# Shaping a minibinder against a transcriptional regulator

The target is a transcriptional regulator from Pseudomonadota, or possibly one domain of it.

Target sequence: MNSNIRGACLQPAGPHFQRPSGDEVREVLHLAGFTAGQASRAVGLGAQGDRTVRRWISEESAIPYACWALLCEFAGLGCIWKSD

Starting binder: SSPEEERMRRIARKLLEILLIQLERYRKGKPSKEEVEKVLADAKKVVEKNPKQKLAQEHFEKVEAKFKAAMA

None of these binders has been made or tested, and every structure and binding effect is a computed prediction.

## Helix 1 and its neighbors

Trial 1 changes R to Y at position 7 of the binder, where the arginine in helix 1 only grazes target R41. The mutation is predicted to weaken binding. The variant cannot be placed reliably on the target, so contacts offer no explanation, and the starting design remains the running best.

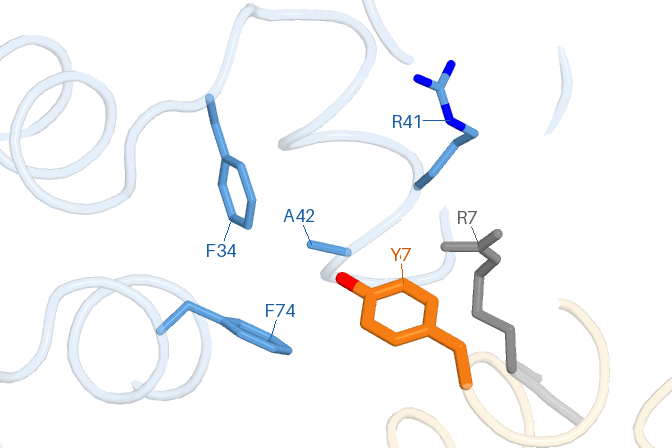
R to Y at position 7 near target F34, R41, A42 and F74, with the old side chain gray, the new one orange and target residues blue. These views use one predicted model apiece and draw its polar contacts as dashes; some don't hold up in repeat predictions, and the text doesn't count them.

Trial 2 combines I to L at position 18 with D to L at position 42. Binder I18 nestles against target Y65, L70 and W81, while D42, in helix 2, meets target P64. Given both mutations, the model expects greatly diminished binding. No dependable structure emerges. Leucine's different branching may fit the hydrophobic patch poorly, but either mutation could be responsible.

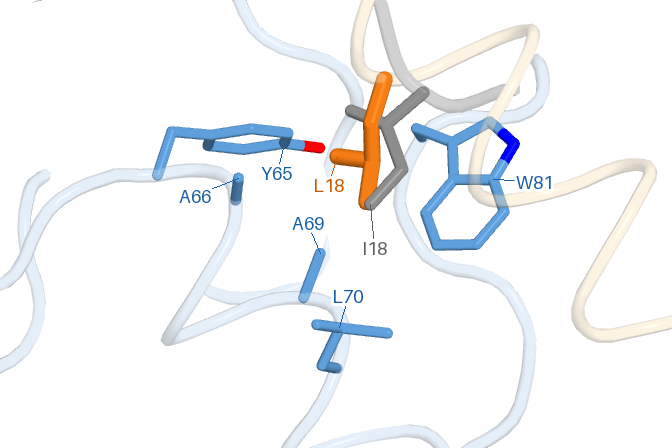
I to L at position 18, with target Y65, A66, A69, L70 and W81.

Trial 3 changes I to M at position 11, where the isoleucine lies against target A42, V43 and G44. I'd call this a predicted loser for binding. The new contacts are uncertain, though methionine is more flexible than isoleucine and may cost more to hold in place.

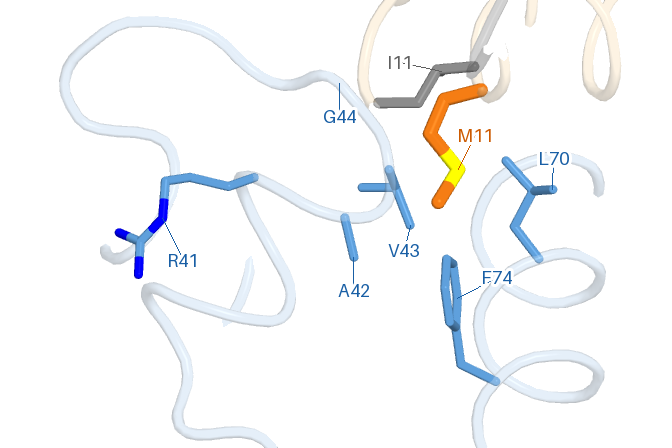
I to M at position 11, with target residues including A42, V43, G44 and L70.

Trial 4 changes K to T at position 14. The lysine rests against target L70 and E73 and forms a salt bridge with the latter. Benchmarked against the running best, the variant ranks lower for predicted binding. Its placement is unclear, but a short, neutral threonine cannot supply that salt bridge.

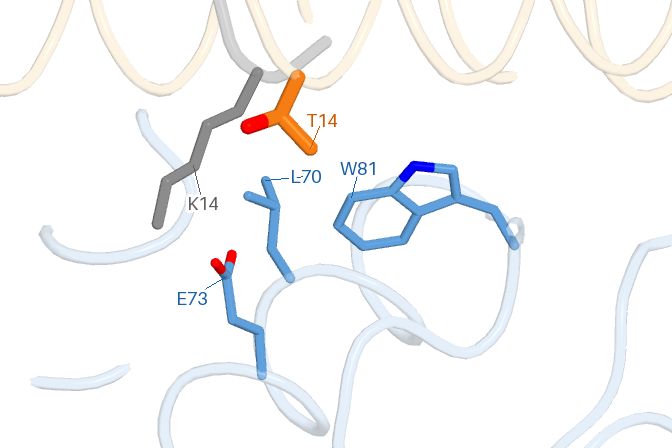
K to T at position 14, with target L70, E73 and W81.

Trial 5 replaces the same salt-bridging lysine differently, with K to H at position 14. This is predicted to weaken binding, again without a trustworthy structure. Histidine is shorter and mostly uncharged at neutral pH, so both trials suggest that reach and positive charge matter opposite target E73.

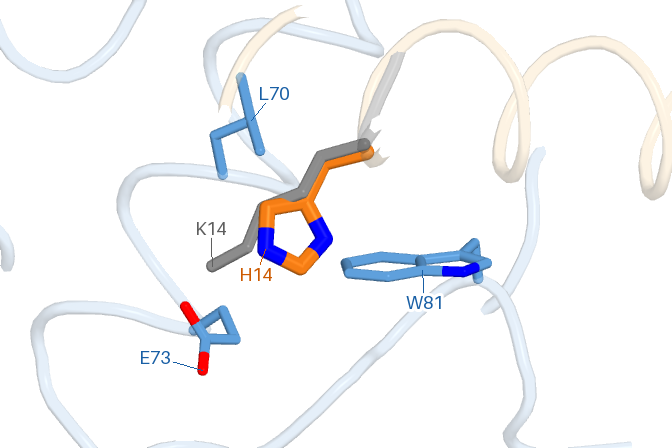
K to H at position 14, with target L70, E73 and W81.

Trial 6 pairs M to N at position 8 with I to V at position 11. Binder M8 touches target G44, and I11 spans target A42 through G44. Given this pair, the model expects essentially unaltered binding, and neither mutation is kept. N8 has no stable partner, V11 retains only target V43, and binder K14 gains contact with target W81. That gain may offset the losses.

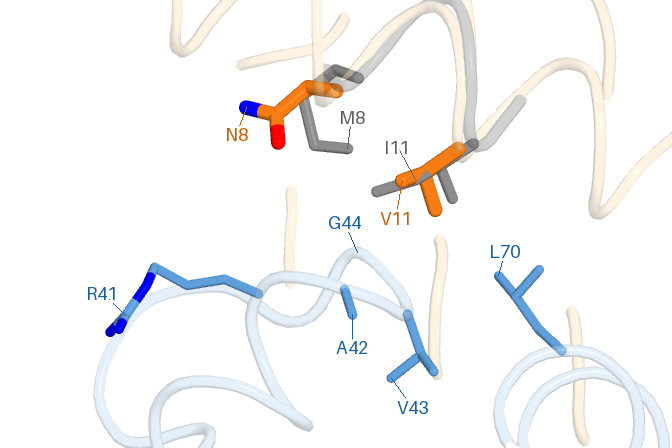
I to V at position 11 and M to N at position 8, with target R41 through G44 and L70.

Trial 7 changes D to P at position 42, where the aspartate sits against target P64. I'd call this a heavy loser for predicted binding. The binding geometry is unresolved, but proline lacks the backbone hydrogen-bond donor that a helix needs and probably distorts helix 2.

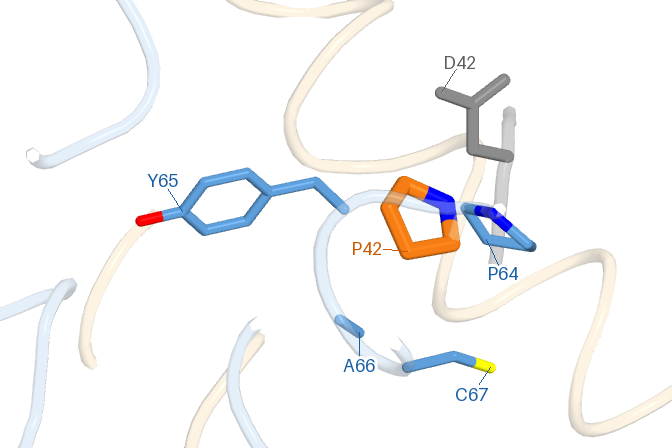
D to P at position 42, with the variant overlaid on the earlier design's pose beside target P64 through C67.

Trial 8 combines M to Y at position 8 with Q to K at position 22. Binder M8 contacts target G44, while Q22 only brushes target P12, A13 and W81. Against the running best, the variant ranks far lower for predicted binding. With no reliable structure and neither mutation tried alone, the effects of added bulk and added charge cannot be separated.

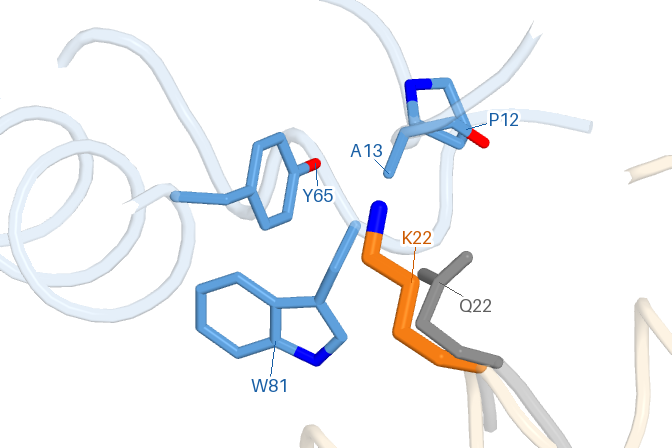
Q to K at position 22, with the variant overlaid on the earlier design's pose beside target P12, A13, Y65 and W81.

Trial 9 pairs I to V at position 21 with H to G at position 59. Binder I21 leans on target W81 and K82, while H59, in helix 3, has no lasting contact with the target. The pair is predicted to strengthen binding, and both mutations enter the running best. V21 still meets target W81, binder K14 now touches it too, and G59 stays out of contact. The smaller valine may let helix 1 settle around the tryptophan, although an indirect effect of G59 is also possible.

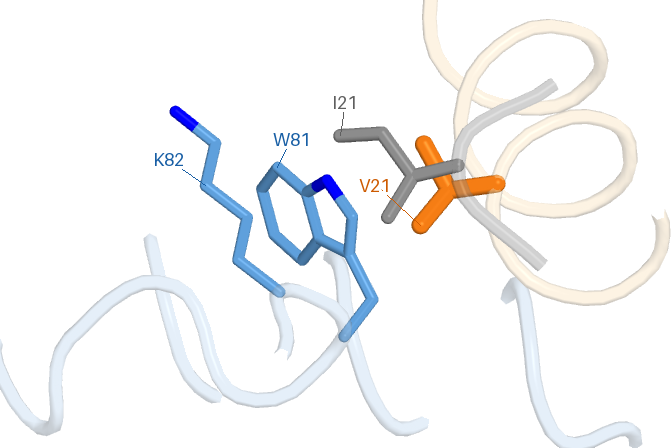
I to V at position 21, with target W81 and K82.

## Helix 2 and its flanking loops

Trial 10 changes P to M at position 31, in a binder loop that skims target A13, G14 and P15. Given this mutation, the model expects about the same binding, so proline stays. M31 makes contact with target A13, but binder R7 loses a hydrogen bond that it makes to the backbone of target R41 in the running best. The new contact seems to bring no net benefit.

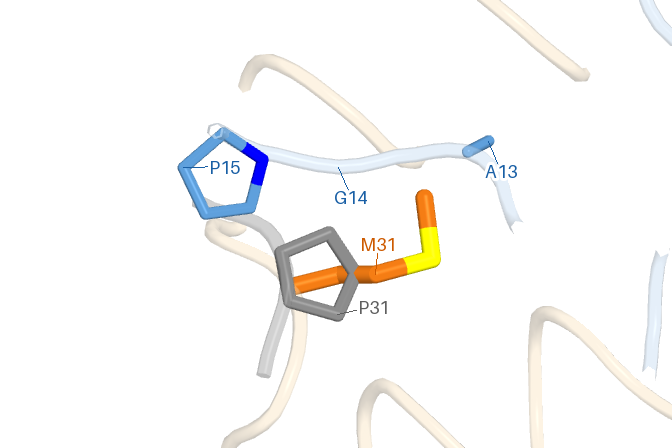
P to M at position 31, with target A13, G14 and P15.

Trial 11 changes P to A at position 31, replacing the same lightly touching proline. I'd call this a predicted loser for binding. A31 holds no steady contact, binder K14 leaves target W81, and binder Q22 loses its hydrogen bond to that tryptophan's backbone. Alanine has neither proline's rigidity nor methionine's reach, which may let the neighboring helix shift.

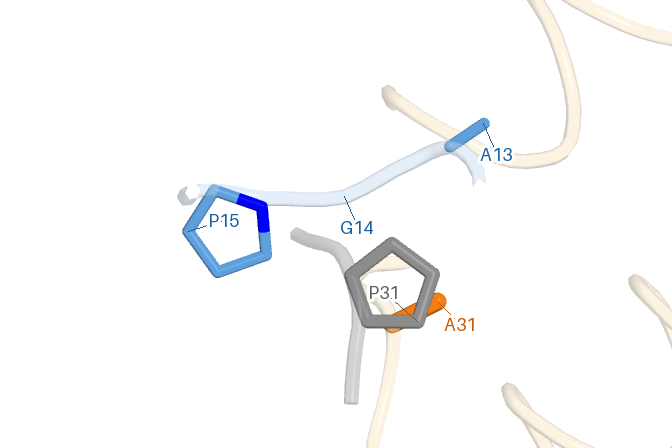
P to A at position 31, with target A13, G14 and P15.

Trial 12 changes E to V at position 35, where the glutamate in helix 2 lies along target G14 and P15. Compared with the running best, the variant ranks lower for predicted binding. V35 touches target A13 instead. A short, branched side chain probably follows this target loop less well, and valine is also less favorable in a helix.

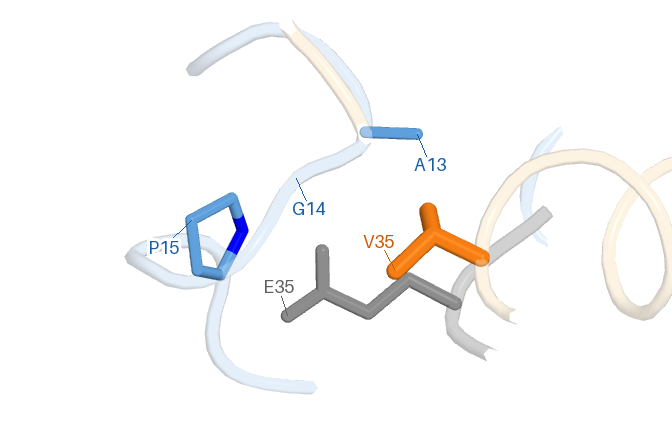
E to V at position 35, with target A13, G14 and P15.

Trial 13 changes N to Y at position 50. This loop asparagine contacts target L45 and hydrogen-bonds to the backbone of target G46. The mutation is predicted to weaken binding. Y50 finds no stable partner, binder R7 loses its bond to target R41, and binder V39 parts from target Y65. A compact amide seems to suit this stretch of target backbone better than a large ring.

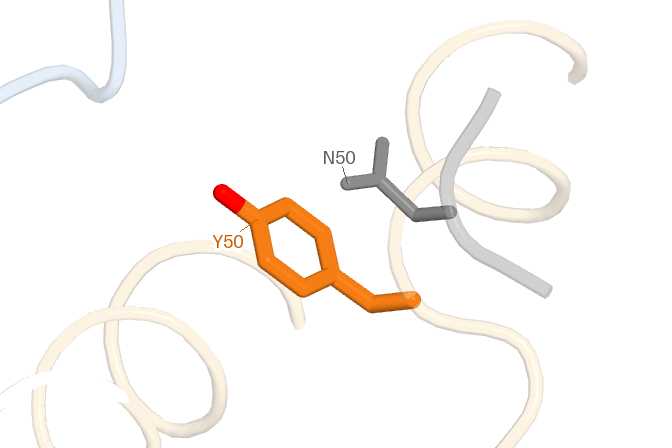
N to Y at position 50, with the old binder overlaid on the new pose and no target residue near enough to draw.

Trial 14 changes V to L at position 36, a helix 2 site without consistent target contact. Given this mutation, the model expects improved binding, and L36 joins the running best. The leucine does not engage the target either, and binder R7 loses its bond to target R41, so contacts do not explain the gain. Leucine favors helices more than valine does and may stabilize the binder's own fold.

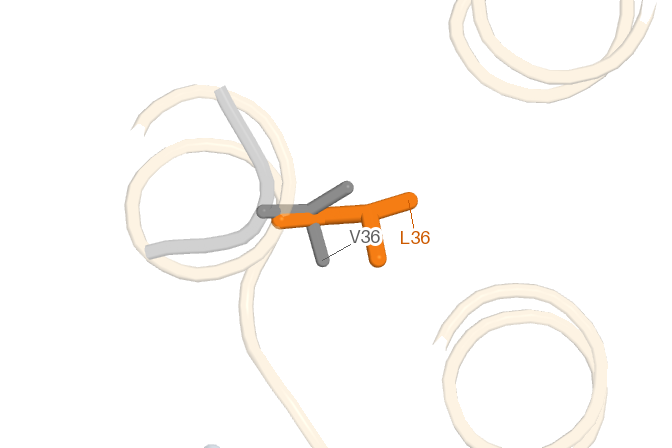
V to L at position 36, with no target residue near enough to draw.

## Opposite target residues 41 to 45

Trial 15 changes I to Y at position 11, where the isoleucine now touches target A42 and V43. I'd call this a big winner for predicted binding, and it becomes the running best. Y11 hydrogen-bonds to the backbone of target V43 and lies against target V43, G44 and L70. Binder K14 gains packing against target E73, and binder E17 gains both packing and a hydrogen bond with target W81. Meanwhile, binder L15 leaves target A66 and L70, and binder I18 leaves target A69.

Tyrosine offers a rigid ring for a nonpolar surface and a hydroxyl for exposed backbone, a combination that isoleucine, methionine and valine lack. It probably anchors helix 1 in a more favorable position.

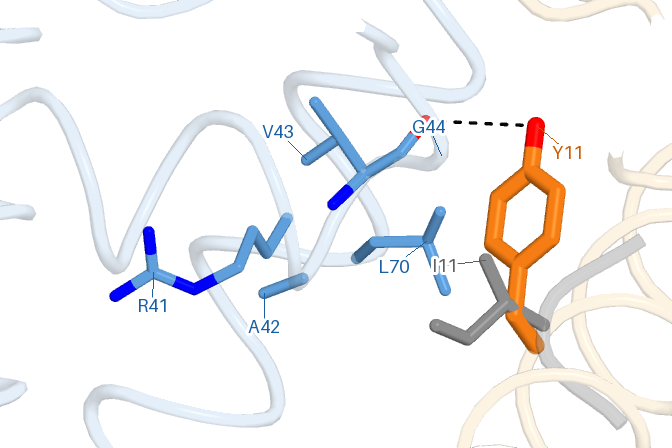
I to Y at position 11, with target R41 through G44 and L70.

Trial 16 changes Y to V at position 11, replacing the ring that meets target V43, G44 and L70. Benchmarked against the running best, the variant ranks far lower for predicted binding. V11 touches target A42, V43 and G44 without the hydrogen bond. Binder M8 and L15 regain contacts, while K14 and E17 lose those they have just acquired. The recovered nonpolar contacts apparently cannot replace the arrangement that tyrosine supports.

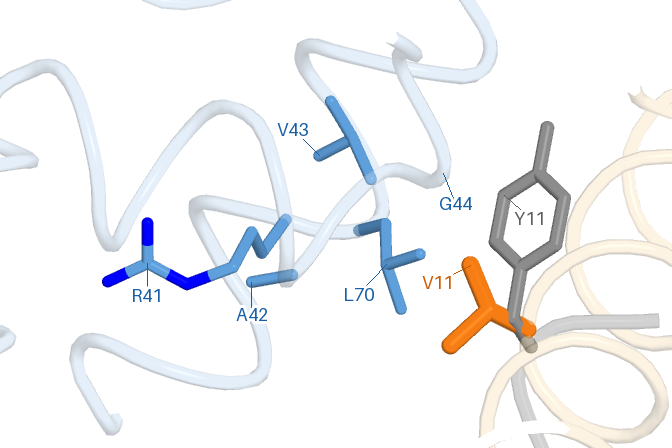
Y to V at position 11, with target R41 through G44 and L70.

Trial 17 combines R to K at position 7 with K to I at position 49. In the running best, R7 again hydrogen-bonds to the backbone of target R41, and K49 rests on target L45. The pair is predicted to weaken binding sharply. I49 keeps its contact, but K7 has no steady partner. Binder Y11 trades target V43 and G44, hydrogen bond included, for target A42, and binder L15 returns to target A66 and L70. Displacement of the tyrosine is a plausible cause, though it cannot be assigned to either mutation alone.

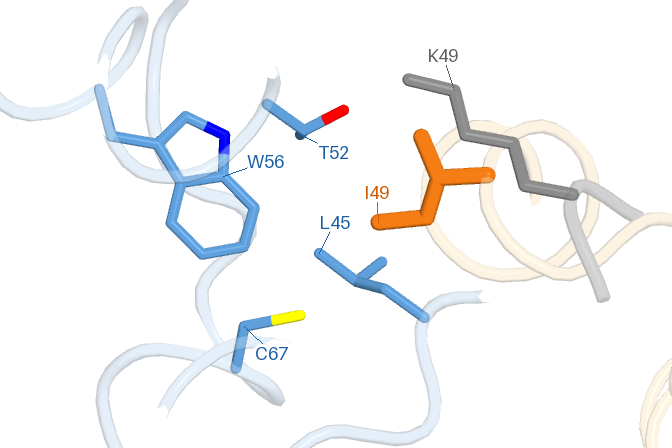
K to I at position 49, with target L45, T52, W56 and C67.

Trial 18 changes K to R at position 49, where the lysine contacts target L45. Given this mutation, the model expects roughly unaltered binding, so lysine stays. R49 keeps that contact and adds hydrogen bonds to target T52 and the backbone of target A47. Elsewhere, binder V21 leaves target K82, binder V46 leaves target P64, and binder K38 moves away from the like-charged target R19. The gains and losses may cancel, especially since exposed hydrogen bonds must compete with water.

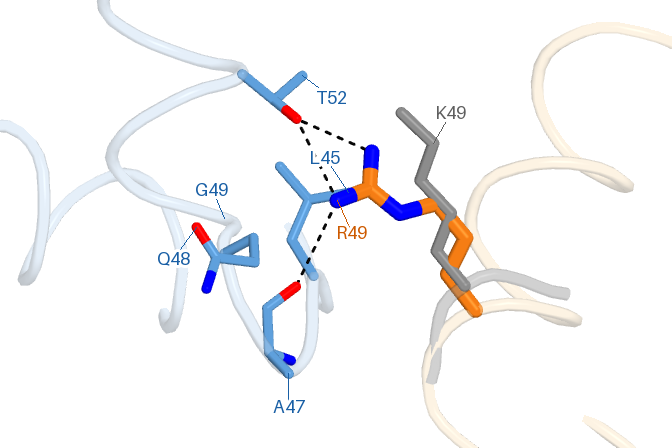
K to R at position 49, with target residues including L45, A47 and T52.

## The whole interface

The best design overall comes from trial 15 and is predicted to bind far better than the start, with a confidently modelled interface. It carries I to Y at position 11, I to V at position 21, V to L at position 36 and H to G at position 59.

Final binder: SSPEEERMRRYARKLLEILLVQLERYRKGKPSKEELEKVLADAKKVVEKNPKQKLAQEGFEKVEAKFKAAMA

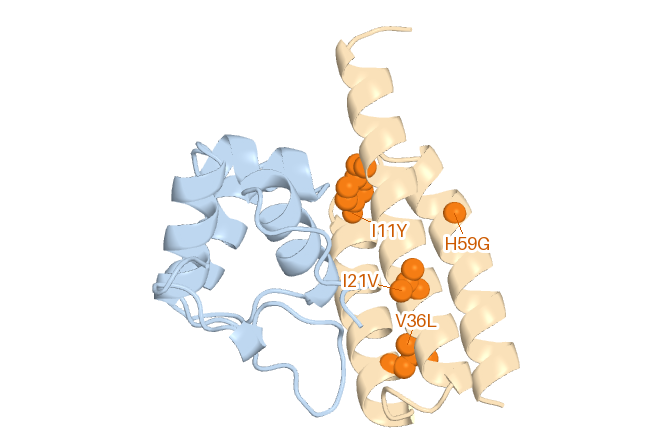
The final complex, with the target pale blue, the binder pale orange and side chains that differ from the start as orange spheres.

The predictions favor a binder whose helix 1 carries much of the interface. They prefer tyrosine at position 11, reaching the backbone of target V43, and a long, positive side chain at position 14, opposite target E73. Hydrophobic I18 and V21 on the binder cover target W81, while binder E17 and R25 form salt bridges with target K82 and D84, although neither charged residue is varied here.

Along helix 2 and its loops, the predictions favor proline or methionine at position 31, glutamate at 35, leucine at 36 and a compact asparagine at 50, with lysine or arginine at 49. Binder V21 and G59 are supported only as a pair.

The predictions argue against proline at position 42, tyrosine at 7 or 50, alanine at 31, valine at 35 and loss of the charge at 14. They also disfavor mutations that remove or dislodge the binder's Y11.